Shaping a nanobody against a Streptomyces MarR family regulator

This site on a MarR family transcriptional regulator from Streptomyces posed a problem of mixed chemistry. A leucine and a tyrosine offered surface to bury, but around them lay exposed backbone and charges of both signs, which are costly to take out of water without a polar partner.

Target sequence: MTGSASSQRAALENAVRLYGGYWDTVRGLHTLRDAGHEPQQKHTRRILRGLANDGLLVKVEDRPVRYRAVRTD

Starting nanobody: QLQLVESGGGLVQAGGSMRLSCAASGSFSDYGTGWHRQAPGKQRELVAAINDERSNLDDSVKGRFTISRDNTKNTVYLQMNSLKVEDTAVYYCAREDFSRTSFKNYWGQGTQVTVSS

Predicted complex (target, then binder):
Amino acid sequence: MTGSASSQRAALENAVRLYGGYWDTVRGLHTLRDAGHEPQQKHTRRILRGLANDGLLVKVEDRPVRYRAVRTD
Amino acid sequence: QLQLVESGGGLVQAGGSMRLSCAASGSFSDYGTGWHRQAPGKQRELVAAINDERSNLDDSVKGRFTISRDNTKNTVYLQMNSLKVEDTAVYYCAREDFSRTSFKNYWGQGTQVTVSS
Repeated sequence: MTGSASSQRAALENAVRLYGGYWDTVRGLHTLRDAGHEPQQKHTRRILRGLANDGLLVKVEDRPVRYRAVRTD
Repeated sequence: QLQLVESGGGLVQAGGSMRLSCAASGSFSDYGTGWHRQAPGKQRELVAAINDERSNLDDSVKGRFTISRDNTKNTVYLQMNSLKVEDTAVYYCAREDFSRTSFKNYWGQGTQVTVSS
């Protein structure tokens, strides 16, 4: 099951920016499904890691991986 | 048992204003509240969110909408000004009970906003 990669990244990025707070794969999957996508767990993890690499999230936990949103304005 | 009740929707002329409310009838600890909208034939989109640390608006509504919270009434408001026909949608509030160790997500039933030209 797949959706557009750029569309899923954009939806999850927007949610991270607007909601803030803590993020993990479970929240990512819910967020994408609520936006009408059919996300895969592996791709969702990749998006979250990409958002962290881009400075929108900071990893705060390793087992399981969990992030916190960063203010970027 | 947590329930969310949206109110304040209805019919308004373009250029007008409307305030939506999202009241919780239960309690939970840490949460963020988001306003989503869905127009006919479109995907649901997040337009505003607020929590203890921040409030943010999507670029499509920035400058026209504001989001606020009244903790004494456990209620979040979306003030919508300079309304346009393209703002017509069902508006849903979602509340996220998001602690360091858990995530829960709750939705209201939705309130219709119709902007006439």

Numbering runs sequentially along each chain and follows no antibody scheme. All structures and binding outcomes here were predicted, and none was measured.

At the start, the nanobody's framework and CDR2 covered target L18 and Y19, while CDR3 reached target Y19, Y22, R27, H30, D34 and R66. Every mutation was made in the nanobody, and each mutant was built on and compared with the reference, the best design up to that point.

1. R54G/R100P ranked about level with the starting design, which remained the reference. R54 had hydrogen-bonded to the backbone of target R17, and the backbone of R100 to target R66. Neither replacement kept a lasting contact. Binder S99 also lost its bond to R66, and binder F98 lost touch with target Y22 and R66, so these contacts appeared dispensable.

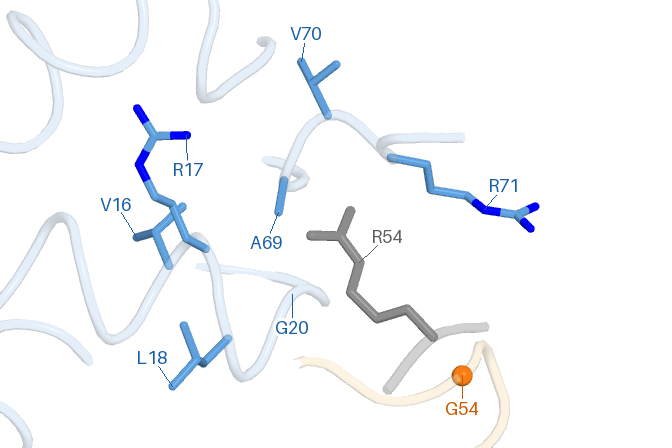
R54G beside target R17, G20 and R71, with the old side chain gray, the new one orange and target residues blue. In every panel, a dashed line is a polar contact in that particular model; the text goes by what most predictions agree on, which may be fewer bonds.

2. R54E/N56M ranked far worse. N56 had rested against target L18 and hydrogen-bonded to the backbone of R17 and L18, bonds that a methionine side chain cannot reproduce. That loss was a plausible cause, although the charge reversal at 54 may have contributed. The mutant could not be placed reliably, leaving its contacts unknown.

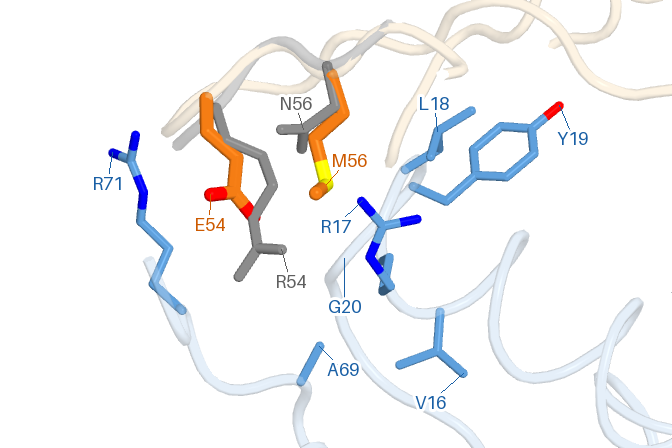
R54E/N56M laid onto the reference's pose, near target R17, L18 and G20.

3. N51I/L57D also ranked far worse, with no dependable binding geometry. Isoleucine removed the amide of N51, which had hydrogen-bonded to the backbone of target Y19, and aspartate put a charge where L57 had grazed target L18. Either change could have unsettled CDR2.

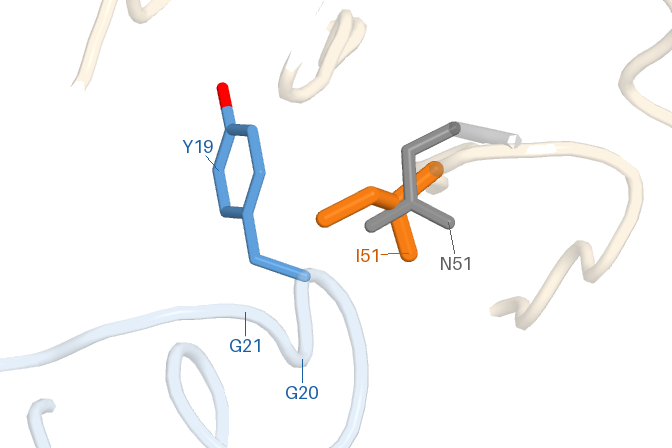
N51I with target Y19, G20 and G21.

4. R54N left the ranking essentially unchanged and was not kept. The shorter asparagine gave up arginine's contacts with target R17 and G20, and the backbone bonds from binder S99 and R100 to target R66 disappeared. As with glycine, this suggested that the arginine at 54 added little.

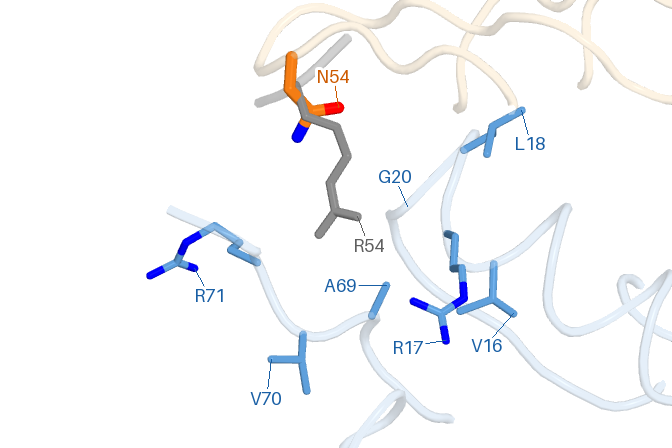
R54N with target R17, G20 and R71.

5. With N56Y/L57I, the design ranked far worse and its placement became uncertain. The isoleucine was a conservative change at a marginal contact, so suspicion fell on the tyrosine, whose ring seemed a poor substitute for a small amide bonded to the backbone of target R17 and L18.

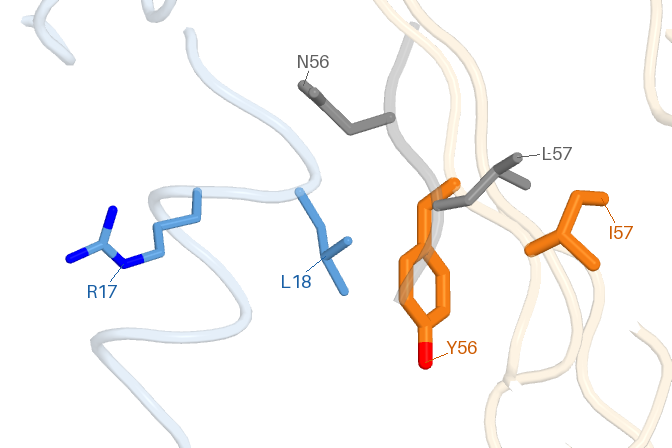
N56Y/L57I beside target R17 and L18.

6. E96Y alone ranked far worse. E96 had lain against target Y19 and formed a salt bridge with target R27. Tyrosine both removed the charge and added a bulky ring, and without a trustworthy model of the complex, this mutant could not distinguish the two effects.

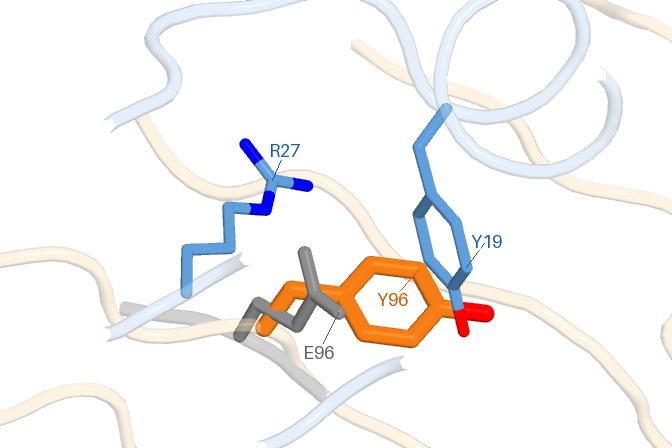
E96Y laid onto the reference's pose, with target Y19 and R27.

7. N56L/L57F ranked far worse and yielded no convincing complex. Leucine is close to asparagine in size, but its side chain cannot hydrogen-bond to the target backbone at R17 and L18. The replacements of N56 together pointed to a need for its amide, though each came with a second mutation.

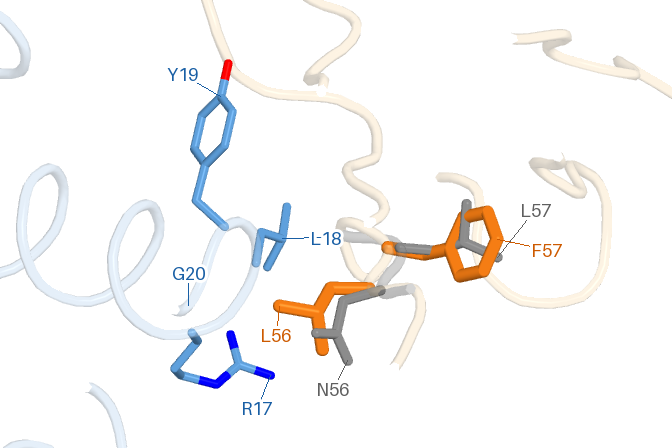
N56L/L57F laid onto the reference's pose, near target R17, L18 and Y19.

8. A49L/F103R came out far worse, with no settled orientation on the target. The methyl group of A49 had fitted against target L18 and Y19, and the ring of F103 against target R27 and H30. Leucine may have crowded the first patch, while arginine may have been repelled by R27 in the second.

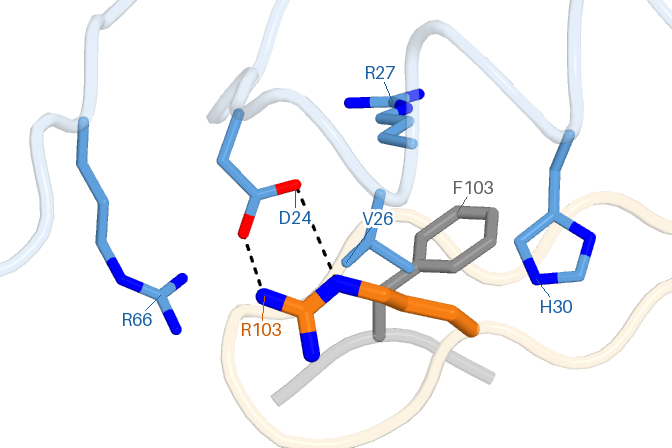
F103R among target D24, R27 and H30.

9. F98Y ranked better and became the reference. Phenylalanine had contacted target Y22, R27 and R66. Tyrosine stayed against Y22 and R66, traded the R27 contact for target D24, and hydrogen-bonded to that aspartate. The added hydroxyl probably helped by giving D24 a partner while preserving the aromatic surface. The gain came despite the loss of the backbone bonds from binder S99 and R100 to R66.

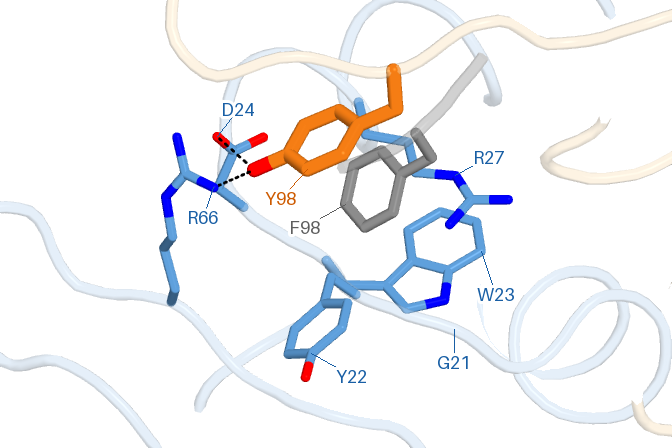
F98Y among target Y22, D24, R27 and R66.

10. A49W/F103S ranked far worse than the new reference, and its contacts could not be established. Tryptophan was probably too large for alanine's place against target L18 and Y19, and serine too small to replace a ring lying along target R27 and H30. Their shares of the damage could not be separated.

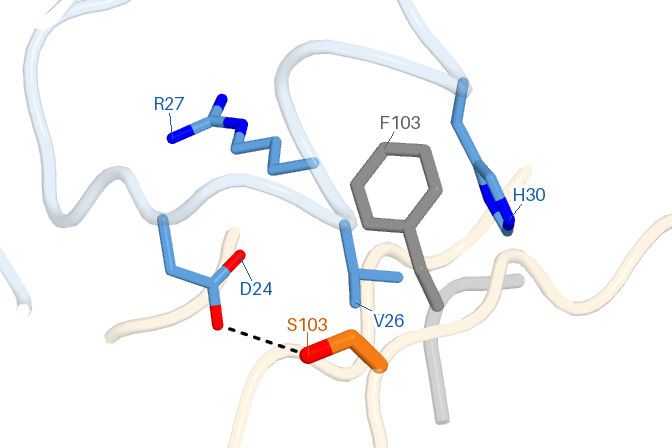
F103S with target V26, R27 and H30.

11. G32P/T101G ranked better, and both mutations were carried forward. In CDR1, G32 had only brushed target Y19, whereas proline sat against it. T101 had made no persistent contact, and glycine lightly touched target D24. A salt bridge from binder E53 to target R68 was lost. Proline may have helped by covering more of Y19 and stiffening its loop, but extra freedom in CDR3 could also have mattered.

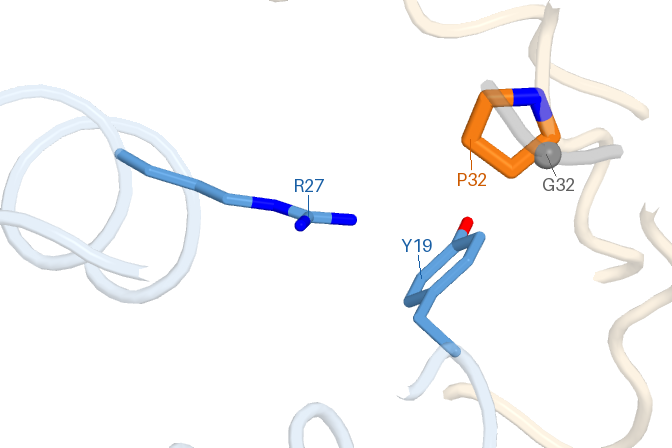
G32P with target Y19 and R27.

12. A49F/R100N ranked far worse and could not be positioned with confidence. In the reference, R100 formed a salt bridge with target E61 while lying near the like charge of target R66, so neutralizing it removed both an attraction and a repulsion. Since an earlier mutant had tolerated losing R100, the likelier cause was phenylalanine crowding target L18 and Y19.

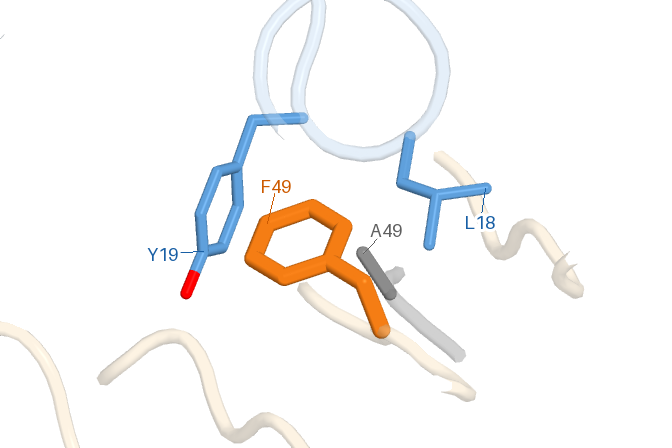
A49F beside target L18 and Y19.

13. For T33S/A49P the ranking was again far worse, and no reliable arrangement emerged. Serine was a mild change at a residue that had only skimmed target Y19. Proline at 49, though compact, removes a backbone hydrogen-bond donor and may have distorted the strand facing target L18 and Y19.

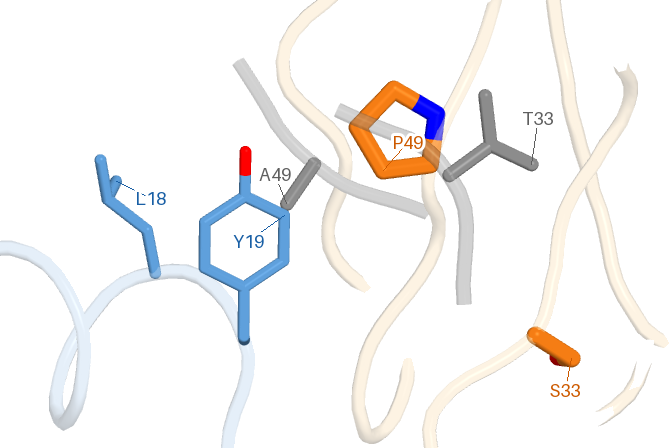
T33S/A49P with target L18 and Y19.

14. L57Y/E96V ranked better and took over as the reference. Tyrosine at 57, like leucine, made only glancing contact with target L18. Valine stayed against target Y19 but gave up the salt bridge to target R27. That bridge was evidently not essential here, which suggested that E96Y had suffered from its bulk. A compact nonpolar group may suit Y19 better than a carboxylate, although neither mutation was tested alone.

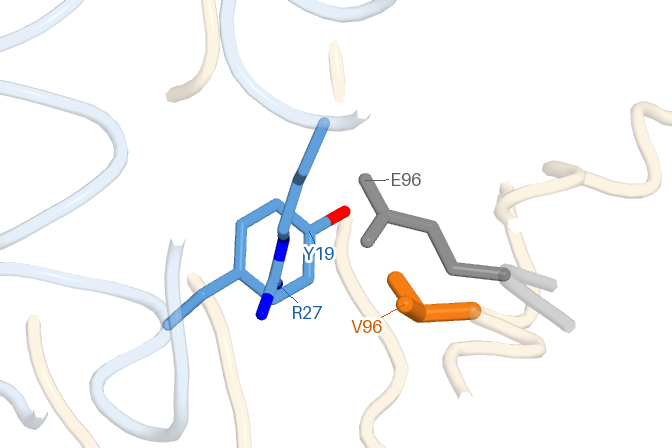
E96V with target Y19 and R27.

15. Y57A/N105T ranked worse and was dropped. Alanine still grazed target L18, and threonine kept the hydrogen bond that N105 had made to target D34, so the contacts did not explain the decline.

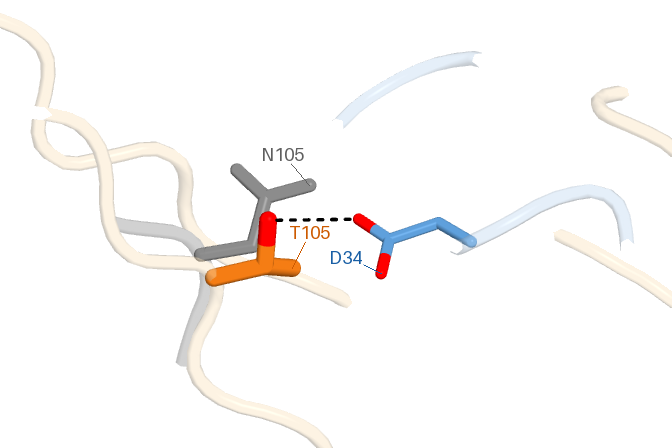
N105T beside target D34.

16. A49D/D58F ranked far worse, leaving no credible model of the complex. Aspartate brought a charge to the position facing target L18 and Y19, where shedding water would probably be costly. D58 had hydrogen-bonded to target N14 at the start but by now only skirted N14 and L18. Its replacement may still have added to the penalty.

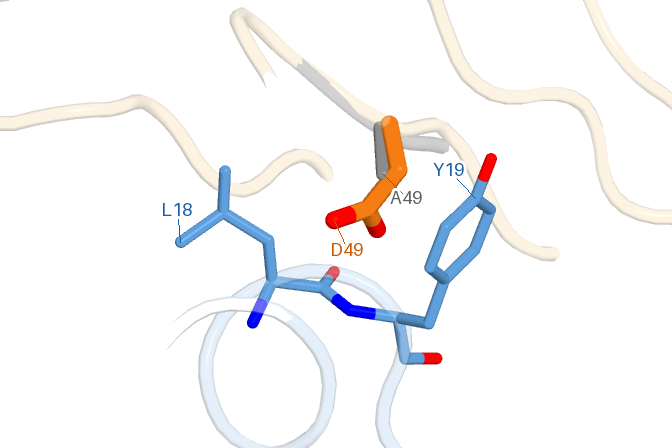
A49D laid onto the reference's pose, beside target L18 and Y19.

The best design overall was mutant 14, which carried G32P/L57Y/E96V/F98Y/T101G. It ranked far better than the starting nanobody, and its interface was predicted with confidence.

Final sequence: QLQLVESGGGLVQAGGSMRLSCAASGSFSDYPTGWHRQAPGKQRELVAAINDERSNYDDSVKGRFTISRDNTKNTVYLQMNSLKVEDTAVYYCARVDYSRGSFKNYWGQGTQVTVSS

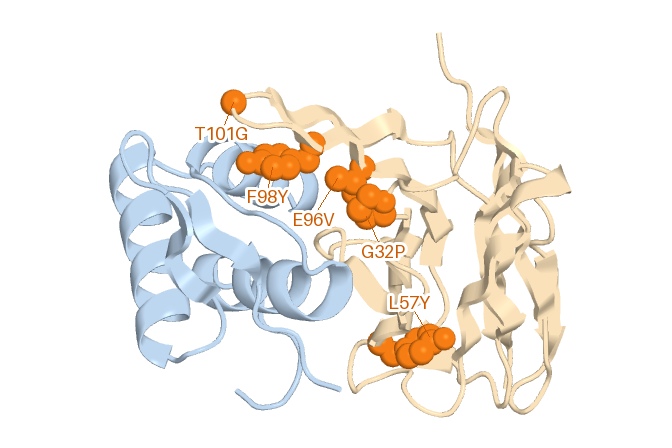
The whole final complex, with the target pale blue, the nanobody pale orange and side chains that differ from the start as orange spheres.

The predictions favored a binder that fitted closely around target L18 and Y19, using the nonpolar side chains of P32, L46, A49 and V96. Polar binder residues completed that fit: H36 hydrogen-bonded to Y19, and N51 and N56 to the neighboring target backbone. Farther along, the favored design offered aromatic rings, with Y98 against target Y22 and R27 and bonded to D24, and F103 against target R27 and H30. Binder N105 and W107 met target D34. The roles of H36, L46 and W107 rested on modelled contacts alone, since they were never mutated.

The predictions disfavored tyrosine at binder position 96, along with mutants that put bulk, charge or proline at 49 or replaced N51, N56 or F103, although the evidence for these last positions came from paired mutations. The contacts of binder R54, the backbone bonds to target R66 and some salt bridges appeared expendable. Overall, the predictions favored compact packing around Y19 and well-placed neutral hydrogen-bonding groups over pairing every charge on the target.